Biochemist: What are the two sequences?

Structural biologist: The target is the phosphocarrier protein HPr from Clostridiaceae: MIRKEFVIRNELGLHSRAAALFVKTTNKFMSDIFIERQDEKVNAKSIMGIMALGISKNSKITIVIDGPDEMEAIKALEKVINEDLLNL

The starting binder is an antibody Fv: VH: QVQLVQSGAEVKKPGSSVKVSCKASGGTLSDYLISWVRQAPGQGLEWMGGIITFADFTNYAQKFQGRVTITADESTSTAYMELSSLRSEDTAVYYCARDTSILSGEDALYIWGQGTMVTVSS VL: DIQMTQSPSTLSASVGDRVTITCRASQSIYSPLAWYQQKPGKAPKLLIYKASTLESGVPSRFSGSGSGTEFTLTISSLQPDDFATYYCQQGYNFAYTFGGGTKVEIK

Structure prediction before any mutation:
Amino acid sequence: MIRKEFVIRNELGLHSRAAALFVKTTNKFMSDIFIERQDEKVNAKSIMGIMALGISKNSKITIVIDGPDEMEAIKALEKVINEDLLNL
Amino acid sequence: QVQLVQSGAEVKKPGSSVKVSCKASGGTLSDYLISWVRQAPGQGLEWMGGIITFADFTNYAQKFQGRVTITADESTSTAYMELSSLRSEDTAVYYCARDTSILSGEDALYIWGQGTMVTVSS
Amino acid sequence: DIQMTQSPSTLSASVGDRVTITCRASQSIYSPLAWYQQKPGKAPKLLIYKASTLESGVPSRFSGSGSGTEFTLTISSLQPDDFATYYCQQGYNFAYTFGGGTKVEIK
Repeated sequence: MIRKEFVIRNELGLHSRAAALFVKTTNKFMSDIFIERQDEKVNAKSIMGIMALGISKNSKITIVIDGPDEMEAIKALEKVINEDLLNL
Repeated sequence: QVQLVQSGAEVKKPGSSVKVSCKASGGTLSDYLISWVRQAPGQGLEWMGGIITFADFTNYAQKFQGRVTITADESTSTAYMELSSLRSEDTAVYYCARDTSILSGEDALYIWGQGTMVTVSS
Repeated sequence: DIQMTQSPSTLSASVGDRVTITCRASQSIYSPLAWYQQKPGKAPKLLIYKASTLESGVPSRFSGSGSGTEFTLTISSLQPDDFATYYCQQGYNFAYTFGGGTKVEIK
């Protein structure tokens, strides 16, 4: 199990096309992927769940990954959050 | 009061295409996932794909990948599903359905259109 | 795609009976599981979402339970209006899938 904190820096946060790209990435992996926020654990593979969180630019989020490909998943998510979302 | 009103029944020949419309009345398609679900006579429900219009984001079930195209026109609050290379097995009722509000995040199809019968016969 | 296996495919029961319908997922989906009722010639109607949350206006005799891979829909006391086909649907990922359906027939 991997837990890592991220700061969301792209203009859209996790809304619109940014949410779509994020969820496309999470759905590539067998591992379970969650965003932890306050007292809630939200399924990061659900486009509706991600959009409902209302994650804006400059938000801090914790991503929890648990499964057989968790190392590949965290690397892919680091790239999406820190690089790909910024180029939308 | 939001209603999804679909276009009328169609009879098609094998090898052709069909395009079914789904208009939101008393509401909007924005901020929602619109799904297309079909049901062959006497059979179960089959999710075909969905679209979030403002994100221009679509996904399709593997079974329909390459034959189905889902689009939307926000100015008319209308979604469309086009299925190509029709065959007799595509004879079904085709539903559009709107997910619950994006604010709720519930991943369930709350509002359904009345259905559109598409008959594929030689 | 996640496979949803629904059982039984057909169920005969009398008014007043307790009816239980089961869905199993091919992998853990946690709790985004919906149940629908469909009557002949009609569109499906949402009964339950998030495995156990009853949709507004749905009678309290309907309940849902389960998480992970196994889910149940229960009708505590079957009524004449409950004669219908029931479907589960997973919403875990952006490729929804339905169970094969359970037709509830009155004995």

Biochemist: And the site?

Structural biologist: It spans helical residues between Arg17 and Asn27 and between Ile47 and Ala52, strand residues including Asp32, Phe34 and Asn43, and loop residues such as Ser16, Phe29, Lys45 and Ser46. Target residues carry no prefix, while H: and L: mark the antibody's heavy and light chains, each numbered sequentially. Every structure and change in binding here is computed, not measured.

Biochemist: The first candidate is H:Asp107Glu, in CDR-H3. How does it compare with the start?

Structural biologist: Computed binding goes down. Glutamate keeps the charge and adds reach, but neither version settles into a reliable pose, so contacts cannot explain the drop. The start remains the working design.

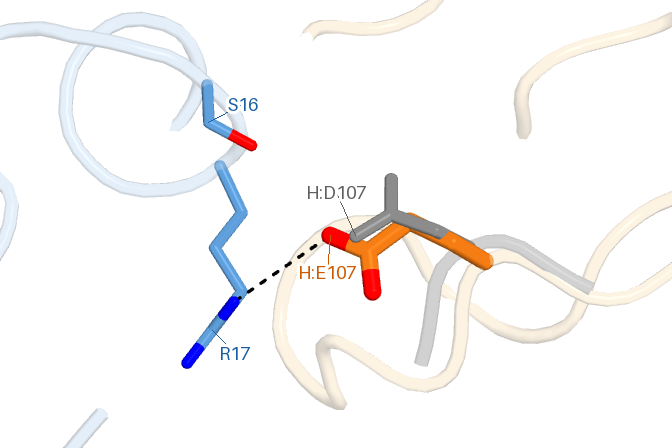
H:Asp107Glu near target Ser16 and Arg17, with the old binder laid onto the new pose, the old side chain gray, the new one orange and target residues blue. In every panel, a dashed line is a polar contact in that particular model; the text counts only contacts that most of the models share.

Biochemist: What about L:Asn93Arg, in CDR-L3?

Structural biologist: Computed binding goes up sharply, and a defined pose appears. The arginine hydrogen-bonds to the backbone of Asn27 and Phe29 and lies against Lys45, despite their like charges. Its long side chain, tipped with hydrogen-bond donors, probably reaches backbone oxygens that asparagine cannot. This becomes the working design.

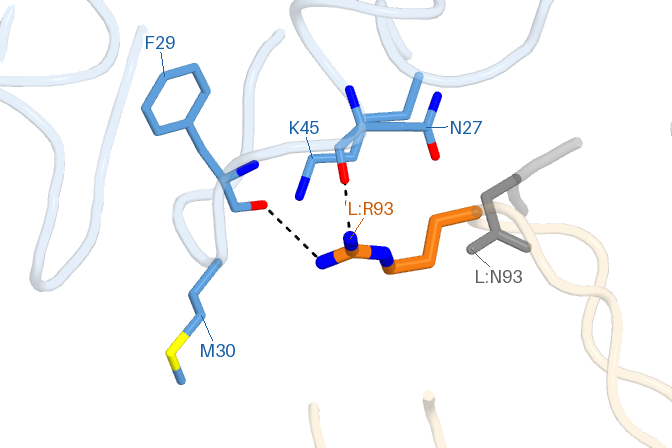
L:Asn93Arg with target Asn27, Phe29, Met30 and Lys45.

Biochemist: And H:Leu103Tyr, in CDR-H3?

Structural biologist: Computed binding is essentially unchanged. Leucine only grazes Ala52, and so does tyrosine, so the ring finds nothing new. The working design keeps leucine.

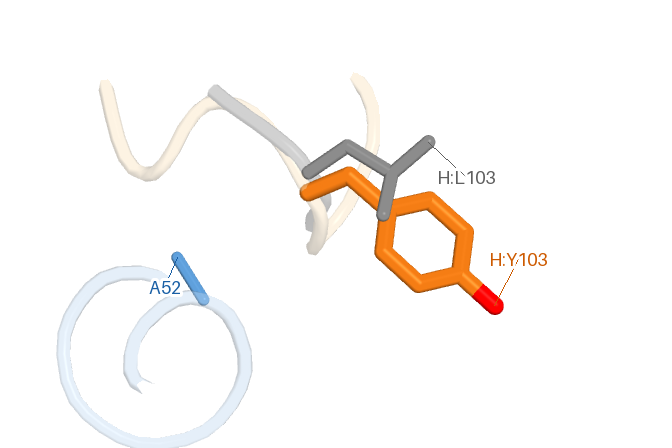
H:Leu103Tyr beside target Ala52.

Biochemist: What does H:Leu33Trp do in CDR-H1?

Structural biologist: It sends computed binding far down. Leucine makes light contact with Met48, whereas the tryptophan candidate has no dependable pose. There may be too little room for so large a ring, and leucine stays.

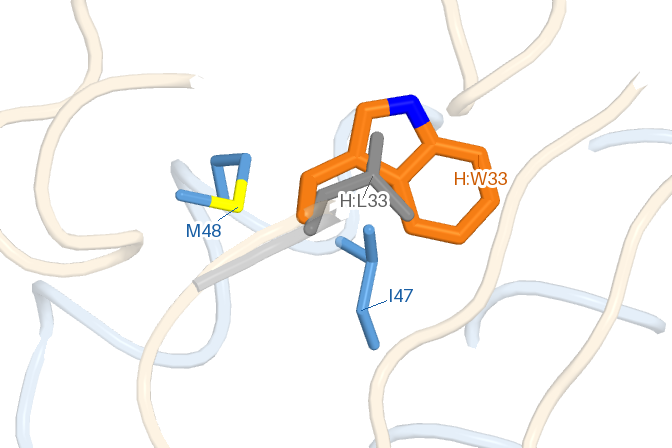
H:Leu33Trp laid onto the earlier pose, with target Ile47 and Met48.

Biochemist: Next is H:Ser101Gly + L:Tyr92Arg.

Structural biologist: Computed binding goes down steeply, and the pose becomes uncertain. In the working design, H:Ser101 just brushes Met48, while L:Tyr92 hydrogen-bonds to Asp32, rests on Asn43 and bonds to it through the backbone. Glycine could loosen CDR-H3, or arginine could fit the strands poorly. We cannot tell which, and neither is kept.

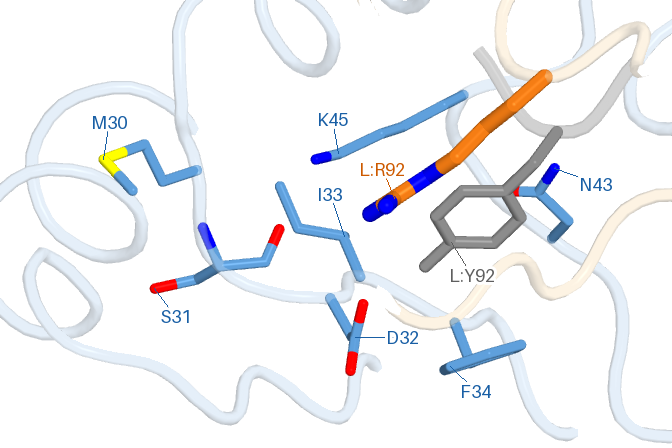
L:Tyr92Arg laid onto the earlier pose, with target Met30, Ser31, Asp32, Ile33, Phe34, Asn43 and Lys45.

Biochemist: How does H:Ala55Met fare in CDR-H2?

Structural biologist: Computed binding goes down. Alanine sits against Ser16, and methionine extends that contact to Ile47 and Met51, but neighboring H:Phe54 loses its backbone hydrogen bond to Ser16. The extra bulk may shift the loop, costing more than the added packing returns. Alanine stays.

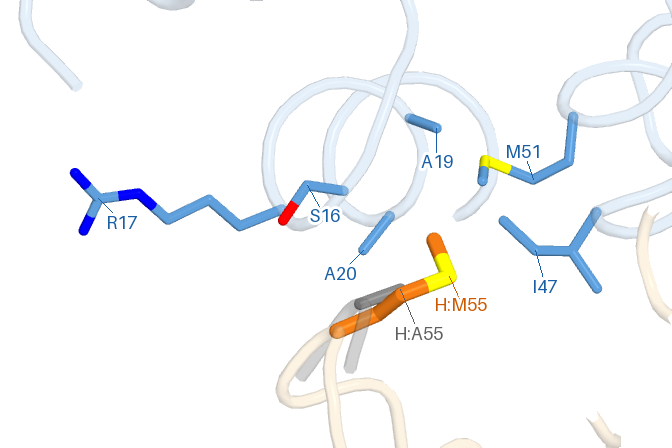
H:Ala55Met with target Ser16, Arg17, Ala19, Ala20, Ile47 and Met51.

Biochemist: In the same loop, what about H:Phe54Val + H:Phe57Tyr?

Structural biologist: Down goes computed binding with this pair. H:Val54 retains the backbone bond to Ser16 but gives up the ring's contact with Met51. H:Tyr57 covers Ala20 and Ile47 as phenylalanine does, while L:Phe94 stops packing against Asn27. Reduced packing is a plausible cause, though the mutations are not separated. Both phenylalanines remain.

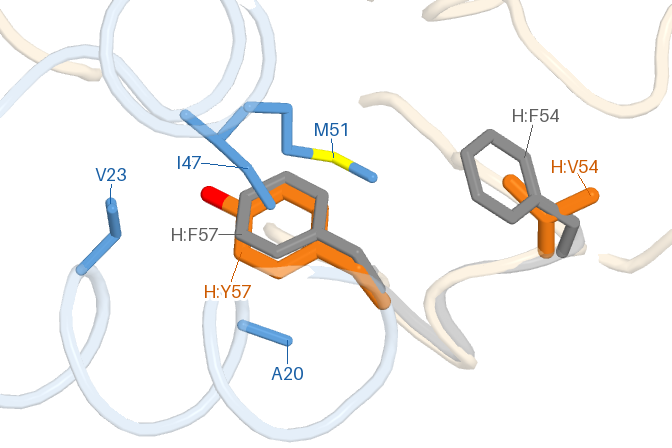
H:Phe54Val + H:Phe57Tyr with target Ala20, Val23, Ile47 and Met51.

Biochemist: And L:Phe94Leu, in CDR-L3?

Structural biologist: Computed binding goes down. The backbone hydrogen bond to Asn27 survives, but leucine loses phenylalanine's packing against Asn27 and Ile47. Spanning those helical residues seems to take a broad ring, so the working design holds on to it.

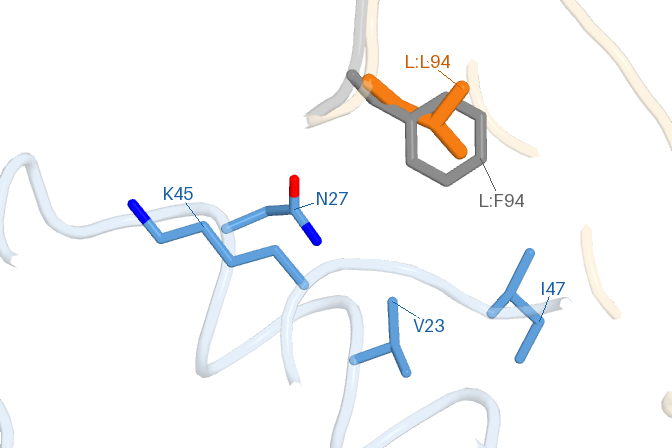
L:Phe94Leu with target Val23, Asn27, Lys45 and Ile47.

Biochemist: What happens with L:Tyr92Trp + L:Tyr96Phe?

Structural biologist: Computed binding goes down a long way. L:Trp92 spreads over Asp32, Phe34 and Asn43 and keeps the backbone bond to Asn43, but the hydrogen bond to Asp32 is gone. L:Arg93 also loses its bond to Phe29, and L:Phe94 its packing on Asn27. Position L:96 has no lasting target contact either way. The pair may unsettle CDR-L3, and is left behind.

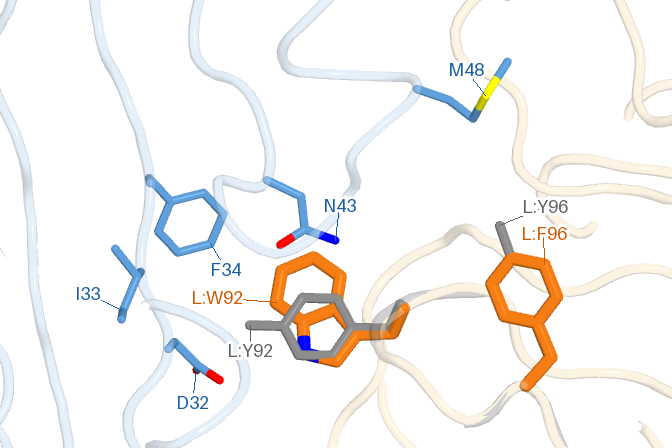
L:Tyr92Trp + L:Tyr96Phe with target Asp32, Ile33, Phe34, Asn43 and Met48.

Biochemist: What does H:Asp107Leu give?

Structural biologist: A large downward move in computed binding, with no trustworthy pose. In the working design, the aspartate hydrogen-bonds to Ser46 and lies against Met48. Leucine cannot accept that bond. Since glutamate also scores below aspartate in the starting design, both short reach and polarity may matter. Aspartate stays.

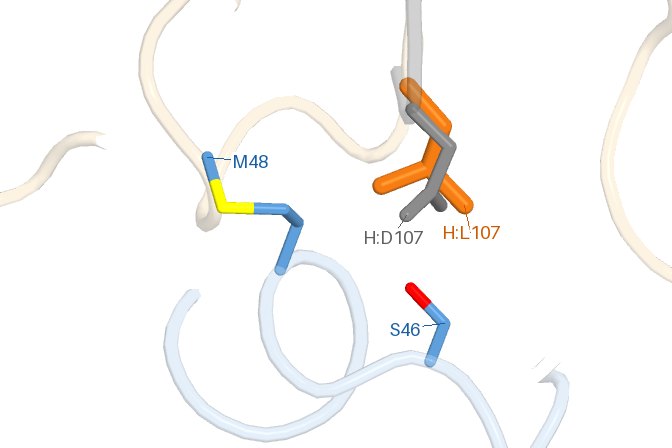
H:Asp107Leu laid onto the earlier pose, with target Ser46 and Met48.

Biochemist: Then comes H:Ala55Lys + H:Gly105Glu.

Structural biologist: Computed binding goes far down, and again no clear pose forms. H:Ala55 normally meets Ser16, and H:Gly105 skims Met48, Gly49 and Ala52. Long, charged side chains could crowd either spot, with lysine also approaching positive Arg17 and glutamate facing a nonpolar surface. Either might be responsible, and neither carries forward.

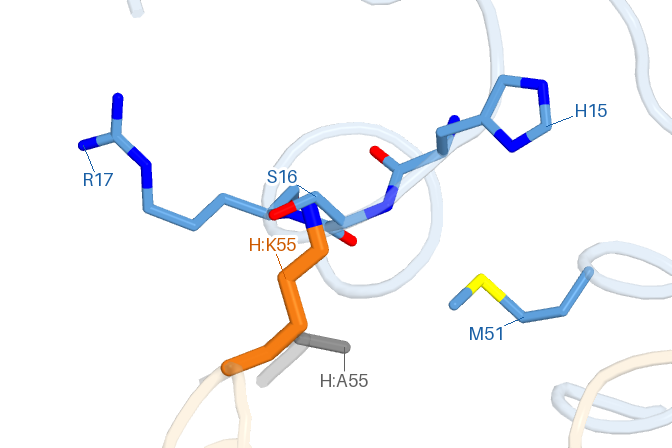
H:Ala55Lys laid onto the earlier pose, with target His15, Ser16, Arg17 and Met51.

Biochemist: How about H:Ile102Val + L:Tyr92Phe?

Structural biologist: Computed binding goes down heavily. H:Val102 preserves isoleucine's contacts with Met48 and Met51 and its backbone bond with Ala52. L:Phe92 keeps the Asn43 contacts and picks up Phe34, but has no hydroxyl for Asp32. That missing bond is a reasonable suspect, although L:92 is never changed alone. The working design stands.

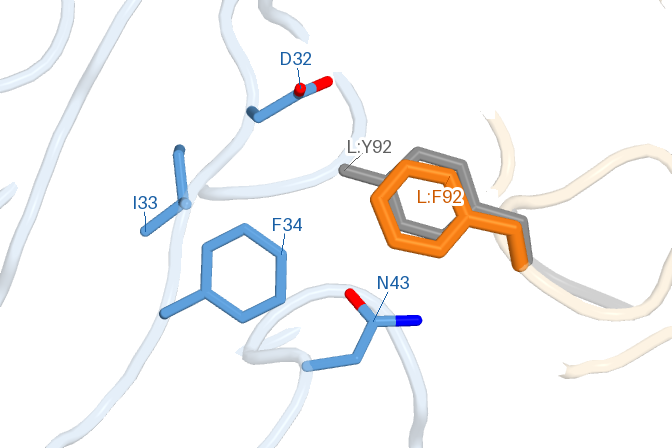
L:Tyr92Phe with target Asp32, Ile33, Phe34 and Asn43.

Biochemist: And H:Leu103Tyr + L:Pro32Glu?

Structural biologist: Computed binding goes up. H:Tyr103 still only grazes Ala52, and L:32, in CDR-L1, has no persistent target contact before or after. Since the tyrosine alone is neutral, the gain seems to need L:Glu32, by itself or in combination, but the contacts do not show why. Both enter the working design.

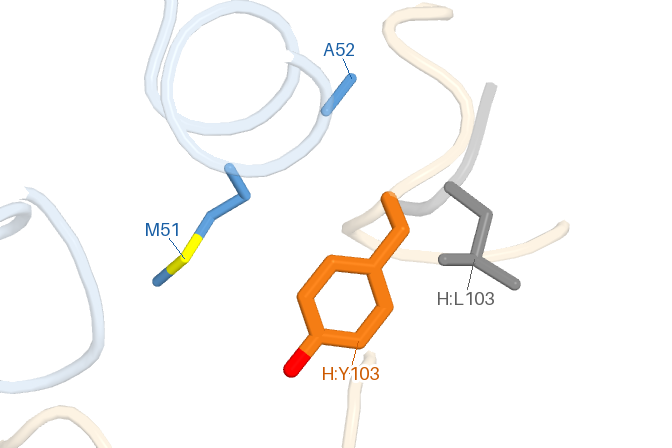
H:Leu103Tyr with target Met51 and Ala52.

Biochemist: What about L:Tyr30Lys, also in CDR-L1?

Structural biologist: It takes computed binding down. Tyrosine hydrogen-bonds to Asp32 and lies across both Asp32 and Phe34. Lysine forms a salt bridge with Asp32 but packs only against Phe34. An ion pair apparently does not replace a flat ring on this strand, so lysine is not adopted.

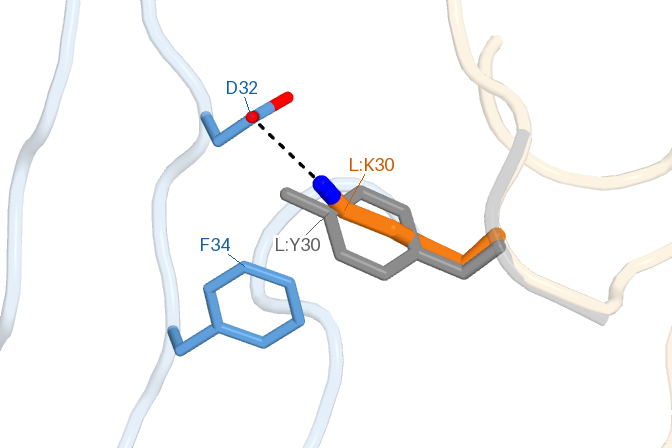
L:Tyr30Lys with target Asp32 and Phe34.

Biochemist: Next, H:Glu106Lys + L:Tyr30Phe.

Structural biologist: Computed binding goes up, making this the working design. L:Phe30 gives up the hydrogen bond to Asp32 while still covering Asp32 and Phe34, so the hydroxyl appears dispensable. H:106, in CDR-H3, reverses charge but stays in glancing contact with Met48. No new contact accounts for the gain, and neither mutation can take sole credit.

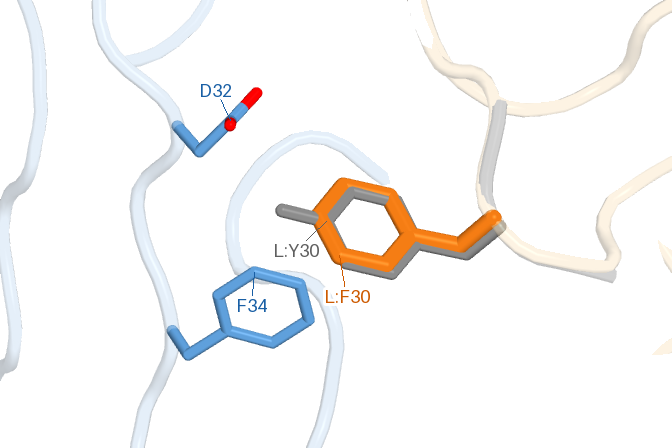
L:Tyr30Phe with target Asp32 and Phe34.

Biochemist: What if two residues revert, in H:Tyr103Leu + L:Arg93Asn?

Structural biologist: Computed binding goes down sharply. L:Asn93 still touches Lys45 but lacks the bonds to the Asn27 and Phe29 backbone. H:Tyr103 packs against Met51 in the working design, whereas leucine only brushes Met51 and Ala52. H:Thr58 also loses its backbone bond to Lys24, and L:Phe94 leaves Ile47. The earlier single mutations point toward the arginine as the greater loss. Neither reversion is kept.

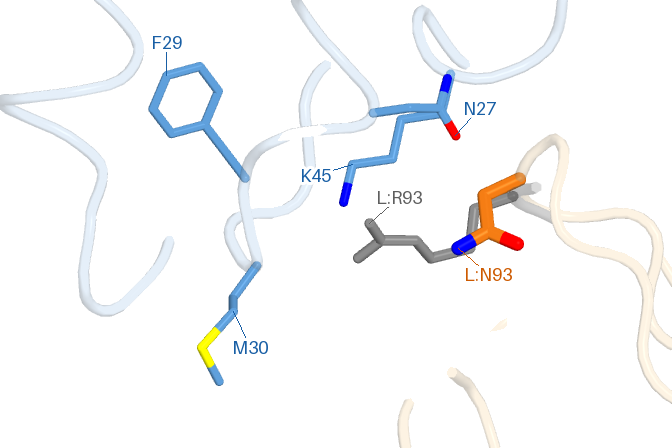
L:Arg93Asn with target Asn27, Phe29, Met30 and Lys45.

Biochemist: And H:Leu33Ile + L:Phe30Leu?

Structural biologist: Here computed binding goes a long way down. H:Ile33 adds Ile47 to its Met48 contact, and L:Arg93 gains a hydrogen bond to Asn27. However, L:Leu30 keeps Phe34 but loses Asp32, and CDR-H2 gives up H:Phe54's backbone bond to Ser16, H:Thr58's to Lys24, and H:Phe57's packing on Ile47. Either mutation might shift how the antibody sits. The working design is unchanged.

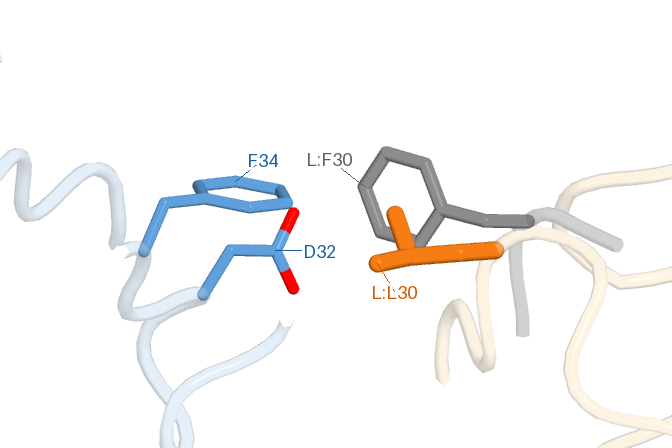
L:Phe30Leu with target Asp32 and Phe34.

Biochemist: What does H:Tyr103Thr do?

Structural biologist: Computed binding goes far down. Threonine loses tyrosine's contact with Met51 and merely skims Ala52, while H:Leu33 comes off Met48 and H:Thr58 loses its bond to Lys24. Given that leucine and tyrosine perform alike earlier, a sizeable, largely nonpolar side chain may help support this region. Tyrosine stays.

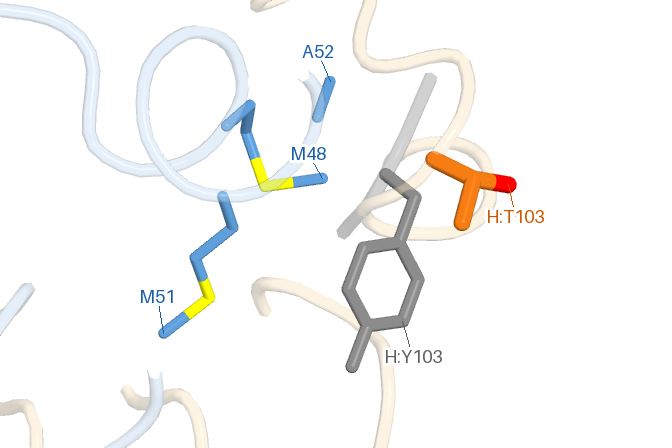
H:Tyr103Thr with target Met48, Met51 and Ala52.

Biochemist: Which design is best overall?

Structural biologist: The one carrying H:Leu103Tyr + H:Glu106Lys + L:Tyr30Phe + L:Pro32Glu + L:Asn93Arg. Its computed binding is far above the start's, and its interface is predicted with confidence: VH: QVQLVQSGAEVKKPGSSVKVSCKASGGTLSDYLISWVRQAPGQGLEWMGGIITFADFTNYAQKFQGRVTITADESTSTAYMELSSLRSEDTAVYYCARDTSIYSGKDALYIWGQGTMVTVSS VL: DIQMTQSPSTLSASVGDRVTITCRASQSIFSELAWYQQKPGKAPKLLIYKASTLESGVPSRFSGSGSGTEFTLTISSLQPDDFATYYCQQGYRFAYTFGGGTKVEIK

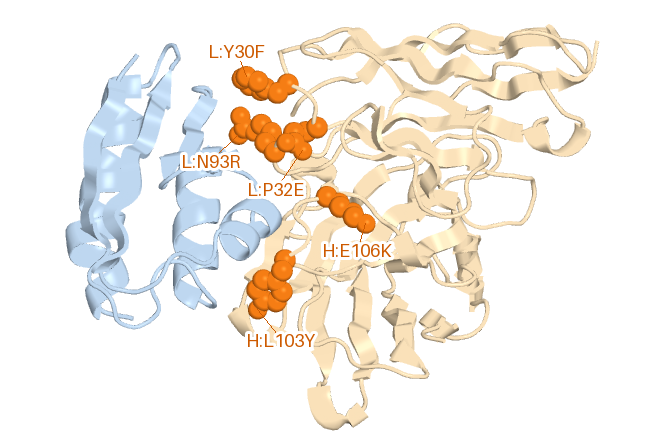
The whole final complex, with the target pale blue, the binder pale orange and side chains that differ from the start as orange spheres.

Biochemist: So what does this target want from a binder?

Structural biologist: The predictions favor arginine at L:93, bonding to the Asn27 and Phe29 backbone, with aromatic rings on either side: L:Phe94 against Val23, Asn27 and Ile47, and L:Tyr92 offering a hydroxyl to Asp32. At L:30 they favor a ring over Asp32 and Phe34, with no need for a hydroxyl.

The nonpolar patch of Ile47, Met48 and Met51 is covered by H:Leu33, H:Ile52, H:Phe54, H:Phe57, H:Ile102 and H:Tyr103. Beside it, the models prefer a short aspartate at H:107 for Ser46 and a small residue at H:55, with the CDR-H2 backbone bonded to Ser16 and Lys24. L:Glu32 and H:Lys106 accompany predicted gains, but their roles remain unexplained.

The predictions discourage extra bulk at H:33 or H:55, trading the contacting rings for smaller or charged side chains, and losing the polar groups of L:Tyr92 or H:Asp107, though some of this rests on paired mutations. An added contact is not enough if the surrounding packing and backbone bonds give way.